# Mutating a nanobody against a DUF1488 family protein

The target is a DUF1488 family protein from Burkholderiales: MAQDTPPERSQDVLHDVRIGDFAGRDGVYFNAGLAWSHRKFVVTRDALEKLDDAVLPSPEYIHLAFDKHVKKISEKVVNILSVGAHVGNPIVLQASDFEH

The starting nanobody, numbered sequentially rather than by an antibody scheme: QVQLVESGGGLVQAGGSLRLSCAASGSSISGYYIGWYRQAPGKQRDFLAVINGGGKTNYADSVKGRFTISRDNAKNTAYLQMNSLKVEDTAVYYCAAWRSTSLYPDYWGQGTQVTVSS

Computed backbone of the complex, before any changes:
């Protein structure tokens, strides 16, 4: 039987997406899983502002920026889950994580 | 902890320009987002423009290209330059301030009236 474990689009690994400021880290919180690896993530407001090259003044703008850049965020998440070396709960994606 | 006072409102003809000021006191605004909002009677308060401490900006689509937000941290003041004014820009204009750790503005001014006549 042919096996196809990864999703066809990287953004399909994300679920339970929500905006929050848990423990002073404003951003978009979500869960993501790939095969045996299932982790909690936050992409910070500062990271989203870097990605969007704009100030994000409210939750509506934060959510729109996340959606606009979800493919790039998901590609980073898939890479992190595939490598398996990241620590933290949630795993924090900061502005520096999107510099190159 | 931050007090904001808007000024520069008034009556202006359509097609005209107006510059609003937002003077802050109580703390330096250098670490704050500063935003401008407006509210017409019977309508929700609308976001217009925001500027962060480093001078990066964002605008609502309805005012992009006509309005410019700026700040002068040495004067503890932010500004809204409004060009090509339309009758539908008639509203009370508010400035607001917050830190990046807040999802919504923490501090508001009392507002200044802008009236655009045809």
């Amino acid at each position: 039987m042919a096996q196809d474990t990864p999703p066809e689009r990287s953004q399909d690994v994300l679920h339970d997406v929500r905006i929050g400021d848990f423990a002073g880290r404003d951003g978009v919180y979500f869960n993501a899983g790939l095969a045996w690896s299932h982790r909690k993530f936050v992409v910070t407001r500062d990271a989203l502002e870097k990605l969007d090259d704009a100030v994000l003044p409210s939750p509506e703008y934060i959510h729109l920026a996340f959606d606009k850049h979800v493919k790039k965020i998901s590609e980073k998440v898939v890479n992190i889950l595939s490598v398996g070396a990241h620590v933290g709960n949630p795993i924090v994606l900061q502005a520096s994580d999107f510099e190159h | 902890q931050v007090q904001l006072v808007e000024s520069g409102g008034g009556l202006v003809q359509a097609g005209g320009s107006l510059r609003l000021s937002c003077a802050a006191s109580g703390s330096s605004i250098s670490g704050y987002y500063i935003g401008w909002y407006r509210q017409a009677p019977g309508k929700q308060r609308d976001f217009l423009a925001v500027i962060n401490g480093g001078g990066k900006t964002n605008y609502a689509d309805s005012v992009k290209g006509r309005f410019t937000i700026s700040r002068d941290n040495a004067k503890n003041t932010a500004y809204l330059q409004m060009n090509s004014l339309k009758v539908e820009d008639t509203a009370v204009y508010y400035c607001a301030a917050w830190r990046s750790t807040s999802l919504y503005p923490d501090y508001w001014g009392q507002g200044t009236q802008v009236t655009v006549s045809s």

All structures and binding effects described here are computed, not measured.

## Trial 1

True or false: the Tyr33Ile+Tyr104Val variant binds less tightly than its parent, the starting nanobody.

Prediction: True, it binds less tightly. In the parent, Tyr33 in CDR1 lies against target Arg45 and Val55 and hydrogen-bonds to Glu49, while Tyr104 in CDR3 rests on target Pro59. The variant cannot be placed reliably on the target. Shorter aliphatic side chains plausibly sacrifice both ring packing and the hydrogen bond, though either mutation could be responsible.

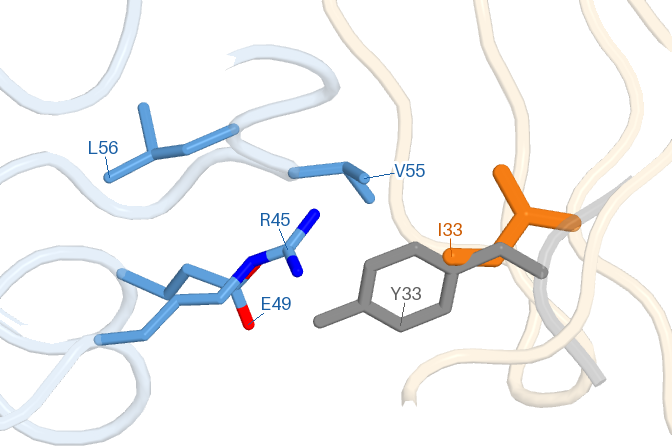
Tyr33Ile, with the old side chain in gray, the new one in orange, and target Arg45, Glu49, Val55 and Leu56 in blue. Dashes in these pictures mark polar contacts in a single prediction; the text follows the consensus of the predictions, so the two can differ.

## Trial 2

Is Thr57Ile an upgrade over the parent for binding?

Prediction: No, it is a downgrade. The binder's Thr57, in CDR2, only grazes target Val55, and the variant has no dependable binding arrangement. Isoleucine replaces a hydroxyl with a larger nonpolar group, but so slight a contact does not explain the loss.

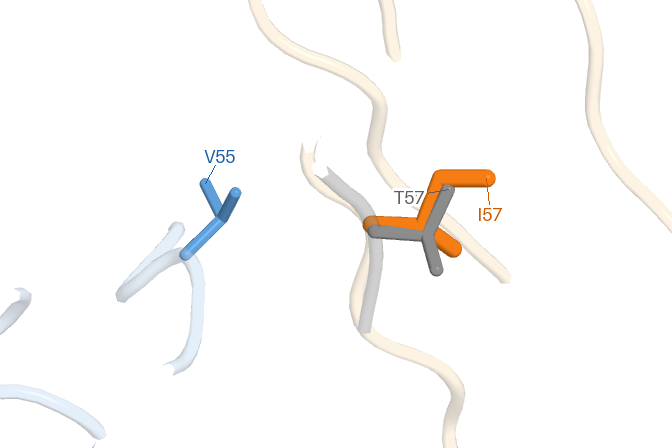
Thr57Ile beside target Val55.

## Trial 3

Would Tyr59Lys hurt how this binder sticks to the target?

Prediction: No, it likely has no real effect. At this CDR2 position, tyrosine and lysine both merely brush target Tyr61. The site seems too peripheral for the exchange of a ring for a charge to matter, and the parent is kept.

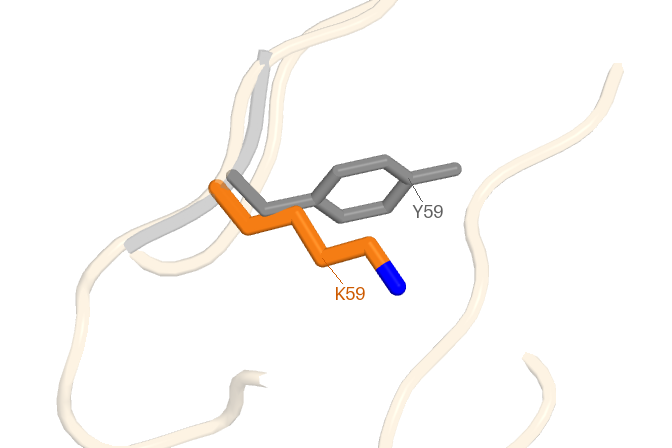
Tyr59Lys, with no target residue near enough to be drawn.

## Trial 4

Could Lys56Leu+Asn58Trp weaken the interaction with the target?

Prediction: Yes, it likely does. In the parent's CDR2, Lys56 runs along target Asp53, Ala54 and Val55, forming a salt bridge with the aspartate. Binder Asn58 touches target Val55 and hydrogen-bonds to its backbone. The new contacts are uncertain, but leucine cannot form the salt bridge, and tryptophan may be too bulky to replace the small amide. The pair is dropped.

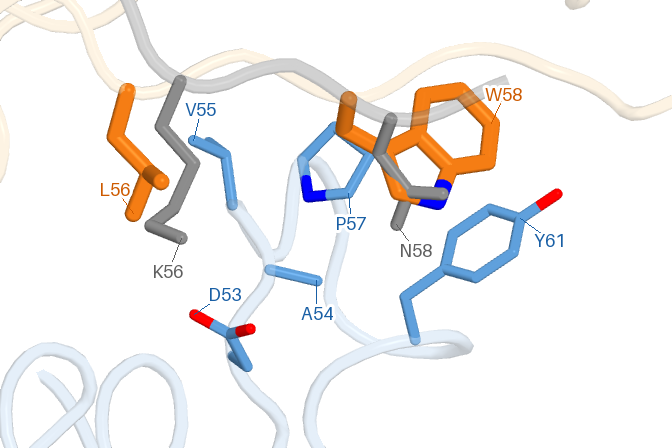
Lys56Leu+Asn58Trp with target Asp53, Ala54, Val55, Pro57 and Tyr61.

## Trial 5

What is the expected effect of Ile29Leu+Lys56Arg+Ser100Ala+Tyr104Asn on binding?

Prediction: It is expected to diminish binding, and no trustworthy complex emerges. Binder Ile29, in CDR1, has no consistent target contact to lose. Arginine preserves the charge facing target Asp53, and alanine could in principle keep the backbone hydrogen bond from binder Ser100 to target Arg45. Removing the ring that covers target Pro59 is a plausible cost, but it is not tested alone.

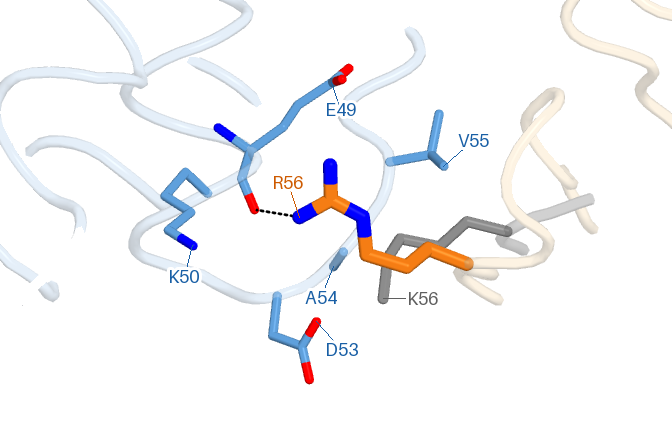
Lys56Arg with target Glu49, Lys50, Asp53, Ala54 and Val55.

## Trial 6

True or false: Tyr33Trp+Asn58Phe+Ser100Asp+Tyr104Phe binds less tightly than the parent does.

Prediction: True, binding is weaker, and the variant's position on the target is unresolved. It gives up the hydroxyl that bonds to target Glu49 and the amide that bonds to the backbone of target Val55, while keeping a ring for target Pro59. Binder Asp100 also brings negative charge toward a helix that is acidic apart from target Arg45. Any of these changes may contribute.

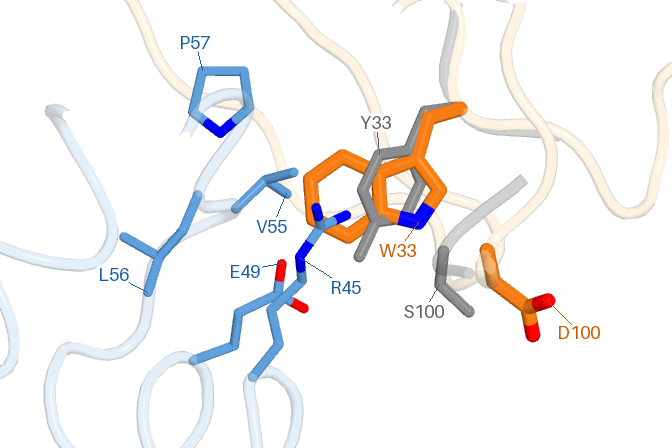
Tyr33Trp+Ser100Asp overlaid on the parent's pose, with target Arg45, Glu49, Val55, Leu56 and Pro57.

## Trial 7

Is Tyr33Asp an upgrade over the parent?

Prediction: No, it is a downgrade for binding. No reliable complex is available, but aspartate lacks the ring that leans on target Arg45 and Val55. It also puts a carboxylate near target Glu49, the tyrosine's hydrogen-bond partner. Lost packing and repulsion probably outweigh any attraction to the arginine.

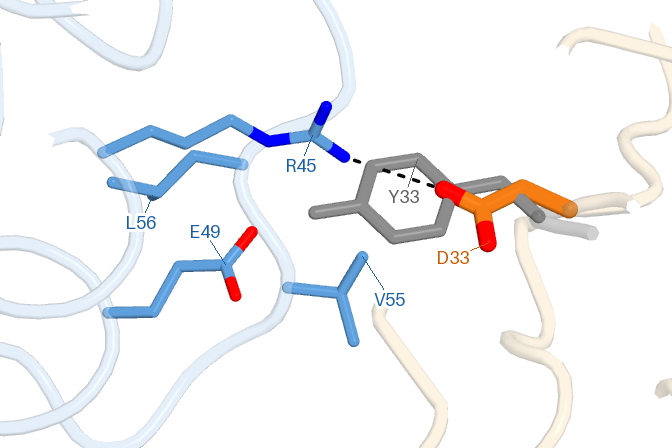
Tyr33Asp with target Arg45, Glu49, Val55 and Leu56.

## Trial 8

Would Tyr59Thr+Ser102Thr hurt the binder's hold on the target?

Prediction: Yes, it is predicted to hurt, and the variant finds no convincing placement. In the parent, Tyr59 hardly reaches target Tyr61, and Ser102 in CDR3 bonds to target Arg45 through its backbone, which threonine also has. These contacts offer no clear reason for the decline.

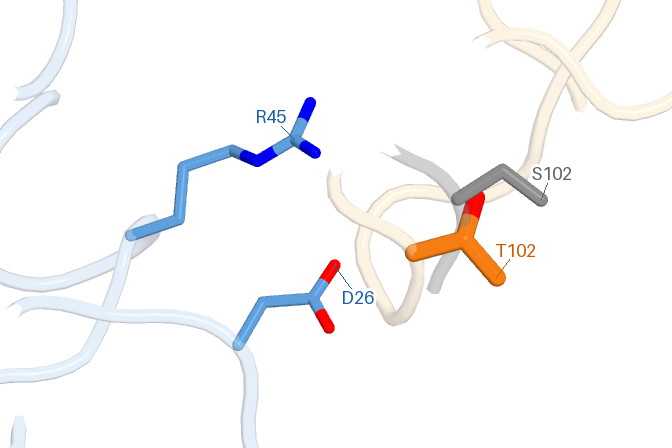
Ser102Thr with target Asp26 and Arg45.

## Trial 9

Could Ser100Phe+Thr101Ser weaken the interaction?

Prediction: Yes, it likely weakens it, so the starting nanobody remains the parent. The backbone of binder Ser100 hydrogen-bonds to target Arg45, while binder Thr101 skims target Asp21 and Asp26. A large ring might distort this stretch of CDR3, although the variant's contacts are unknown and the two mutations are not separated.

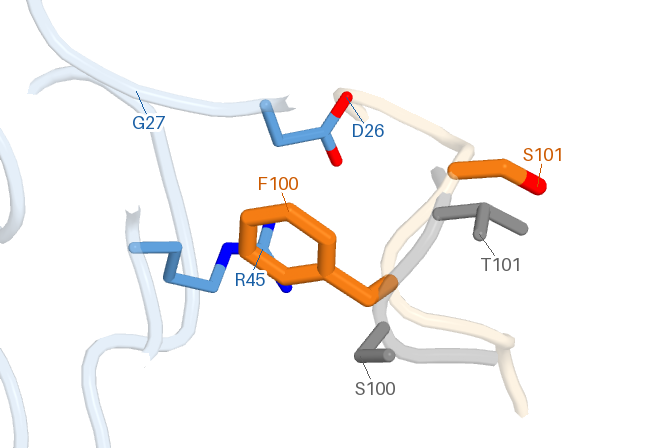
Ser100Phe+Thr101Ser overlaid on the parent's pose, with target Asp26, Gly27 and Arg45.

## Trial 10

What is the expected effect of Lys56Met+Ser100Asn on binding?

Prediction: It is expected to enhance binding greatly, and this variant becomes the parent. Binder Met56 gives up the salt bridge but still lies along target Asp53, Ala54 and Val55, suggesting that packing matters more than charge here. Binder Asn100 keeps the backbone bond to target Arg45 and adds a hydrogen bond to Asp46.

Other binder residues gain contacts too: Tyr33 hydrogen-bonds to target Arg45, Thr57 pairs backbone to backbone with target Val55, and Asn58 meets target Ala54. The whole interface appears to seat better, though neither mutation can be credited alone.

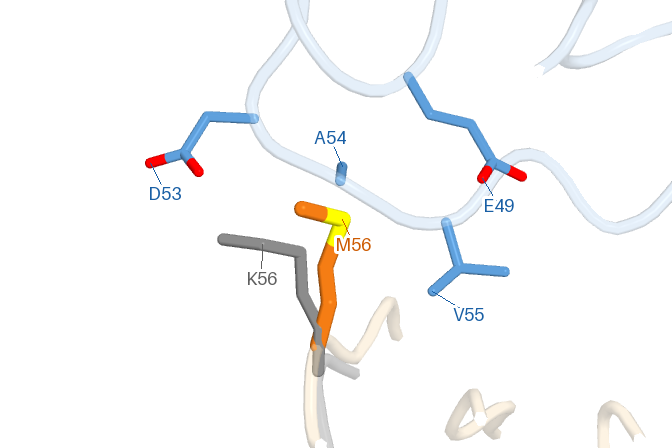
Lys56Met with target Glu49, Asp53, Ala54 and Val55.

## Trial 11

True or false: the Met56Trp variant binds less tightly than the parent does.

Prediction: True, it binds far less tightly. Methionine follows the target loop from Asp53 to Val55, whereas tryptophan sits against target Glu49 and Lys50. Binder Asn58 also loses touch with target Ala54. The rigid indole apparently cannot fit where the flexible chain does.

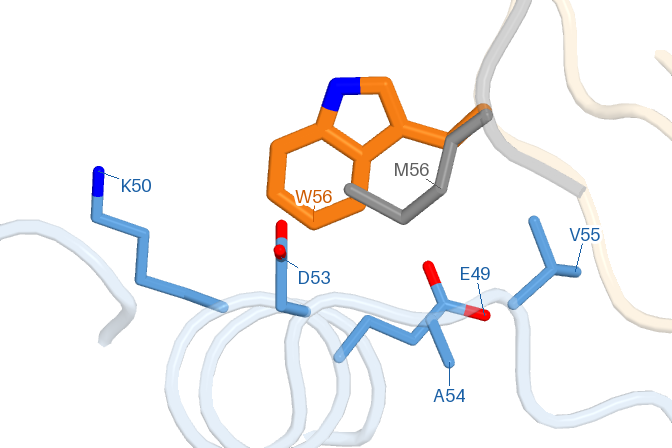
Met56Trp with target Glu49, Lys50, Asp53, Ala54 and Val55.

## Trial 12

Is Asn58Met+Ser102Asp an upgrade for binding?

Prediction: No, it is a severe downgrade, with no credible complex. The parent's Asn58 touches target Ala54, Val55 and Tyr61 and hydrogen-bonds to the valine's backbone, a bond methionine is poorly equipped to replace. Binder Asp102 could keep its backbone bond to target Arg45, but may be repelled by nearby target Asp26. Either could be costly.

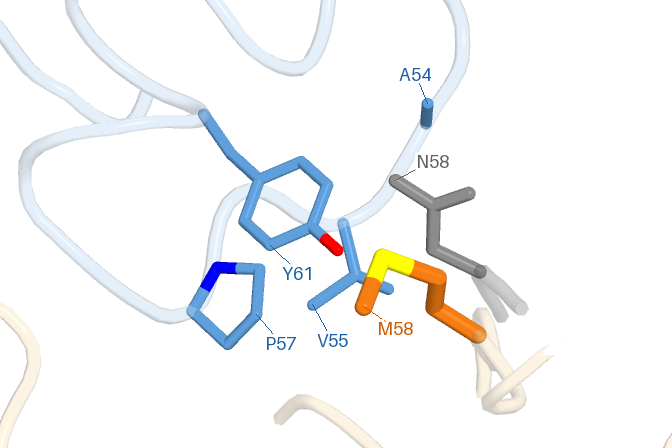
Asn58Met with target Ala54, Val55, Pro57 and Tyr61.

## Trial 13

Would Met56Asn hurt how the binder sticks?

Prediction: Yes, it is predicted to hurt badly. Where the variant sits is unclear, but asparagine is shorter and more polar than methionine and probably cannot cover target Asp53, Ala54 and Val55. Together with the lysine and tryptophan results, this suggests that binder position 56 suits a long, slender side chain.

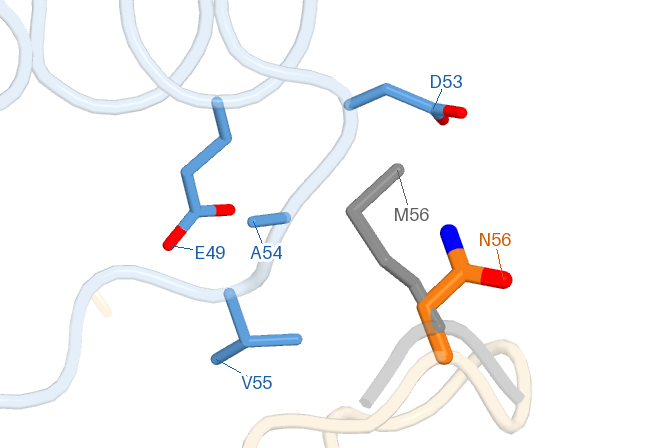
Met56Asn with target Glu49, Asp53, Ala54 and Val55.

## Trial 14

Could Tyr33Asn+Asn58Asp weaken the interaction?

Prediction: Yes, it likely weakens it sharply, leaving no well-defined complex. The parent's Tyr33 hydrogen-bonds to target Arg45 and Glu49 and rests on Val55, and asparagine may be too short to do the same. At binder position 58, aspartate keeps the shape but loses the amide donor, which could break the bond to the target's Val55 backbone. Their separate costs are unknown.

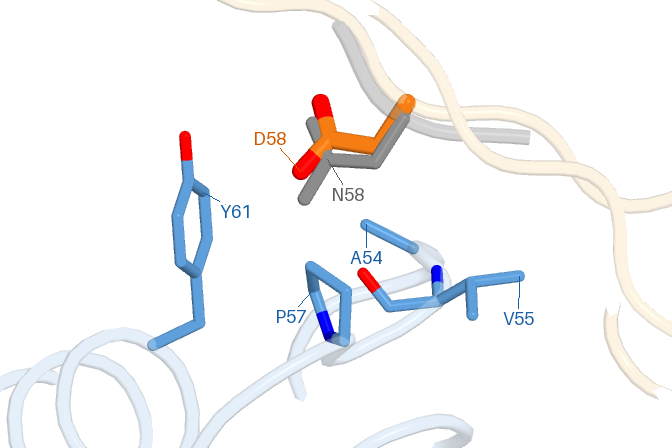
Asn58Asp overlaid on the parent's pose, with target Ala54, Val55, Pro57 and Tyr61.

## Trial 15

What is the expected effect of Tyr33Arg on binding?

Prediction: It is expected to enhance binding, and the mutation is carried forward. Like tyrosine, binder Arg33 lies against target Arg45 and Val55, but it also forms salt bridges with Asp46 and Glu49 on the target helix. These seem to outweigh both the like charge of target Arg45 and the loss of binder Asn100's hydrogen bond to target Asp46. Binder Leu103 also gains contact with target Asp21.

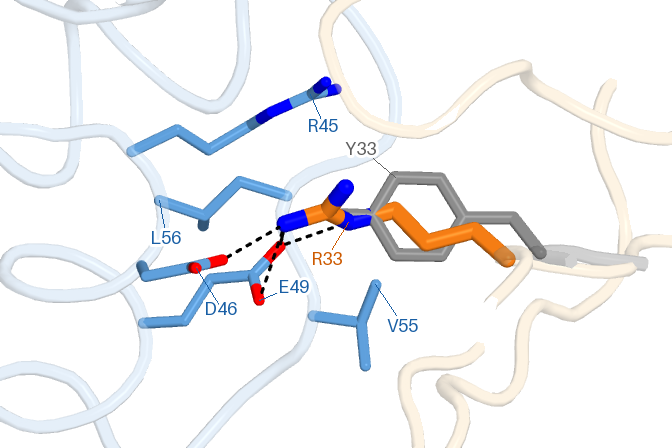
Tyr33Arg with target Arg45, Asp46, Glu49, Val55 and Leu56.

## Trial 16

True or false: Thr57Ala+Asn58Thr+Trp98Arg+Ser102Val binds less tightly than the parent does.

Prediction: True, and by a wide margin. The parent's Thr57 and Asn58 both hydrogen-bond to the backbone of target Val55. Its Trp98, in CDR3, presses on target Pro57 and bonds to that residue's backbone, and its Ser102 backbone engages target Arg45. The new contacts cannot be assigned. Binder positions 58 and 98 are the likelier culprits, since their contacts depend on side chains, but neither is isolated.

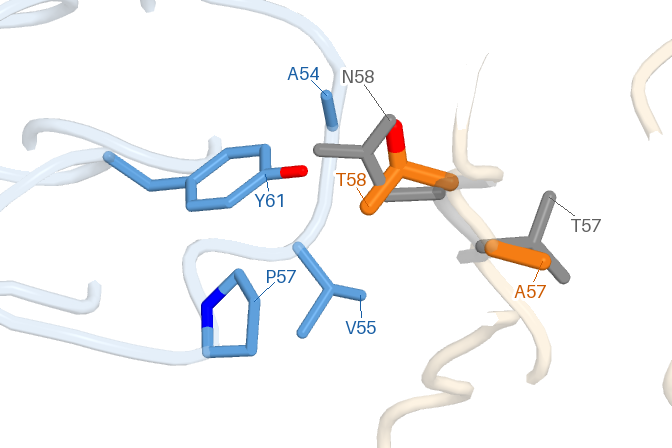
Thr57Ala+Asn58Thr overlaid on the parent's pose, with target Ala54, Val55, Pro57 and Tyr61.

## Trial 17

Is Asn52Arg+Thr57Met+Thr101Lys+Ser102Thr an upgrade over the parent?

Prediction: Yes, it is an upgrade for binding, and all four mutations are kept. Binder Arg52, in CDR2, retains contact with target Val55 and adds salt bridges to Asp46 and Glu49. Where binder Thr101 touches target Gly24, Lys101 lies against target Asp26 and pairs with Asp46. Binder Met57 and Thr102 preserve their backbone bonds to target Val55 and Arg45, respectively, while binder Asn58 loses contact with target Ala54. The added salt bridges are a plausible source of the gain, though only the combination is tested.

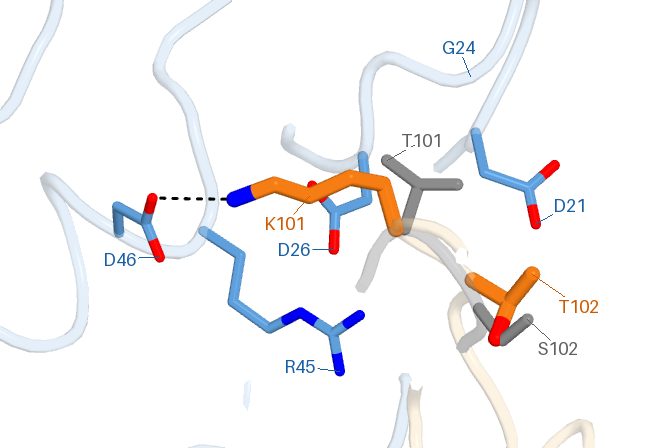
Thr101Lys+Ser102Thr with target Asp21, Gly24, Asp26, Arg45 and Asp46.

## The resulting design

The best design overall carries Tyr33Arg+Asn52Arg+Lys56Met+Thr57Met+Ser100Asn+Thr101Lys+Ser102Thr. It is predicted to bind far better than the starting nanobody, and its interface is modelled with confidence.

Its sequence: QVQLVESGGGLVQAGGSLRLSCAASGSSISGYRIGWYRQAPGKQRDFLAVIRGGGMMNYADSVKGRFTISRDNAKNTAYLQMNSLKVEDTAVYYCAAWRNKTLYPDYWGQGTQVTVSS

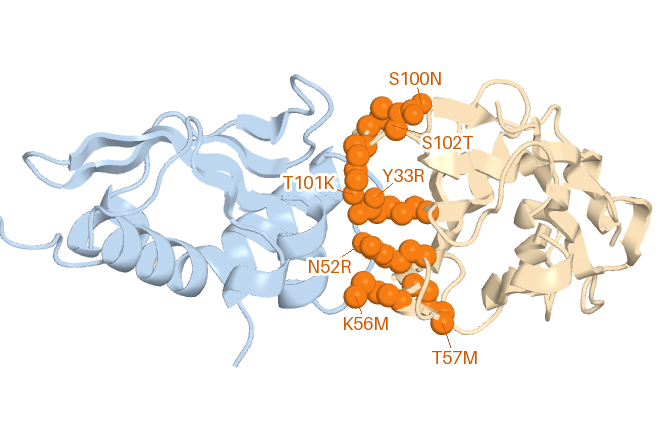
The whole final complex, with the target in pale blue, the binder in pale orange and the side chains that differ from the start as orange spheres.

## What this target wants from a binder

The predictions favor long, positively charged side chains facing target Asp46 and Glu49. Binder Arg33 has the most direct support, while Arg52 and Lys101 belong to a favorable combination.

Along the target loop from Asp53 to Val55, they favor a flexible, nonpolar methionine at binder position 56, backbone pairing at 57 and the small amide of Asn58. Around target Pro57, Pro59 and Tyr61, every improved design keeps the binder's hydrophobic Phe47, Val50, Trp98, Leu103 and Tyr104, although none is tested individually. CDR3 also keeps a backbone bond to target Arg45, with either serine or threonine at binder position 102.

The predictions argue against aspartate at binder position 33, tryptophan or asparagine at 56, and isoleucine at 57. With less certainty, because these changes occur only in combinations, they also discourage replacing binder Asn58, Trp98 or Tyr104, or adding negative charge opposite this largely acidic surface.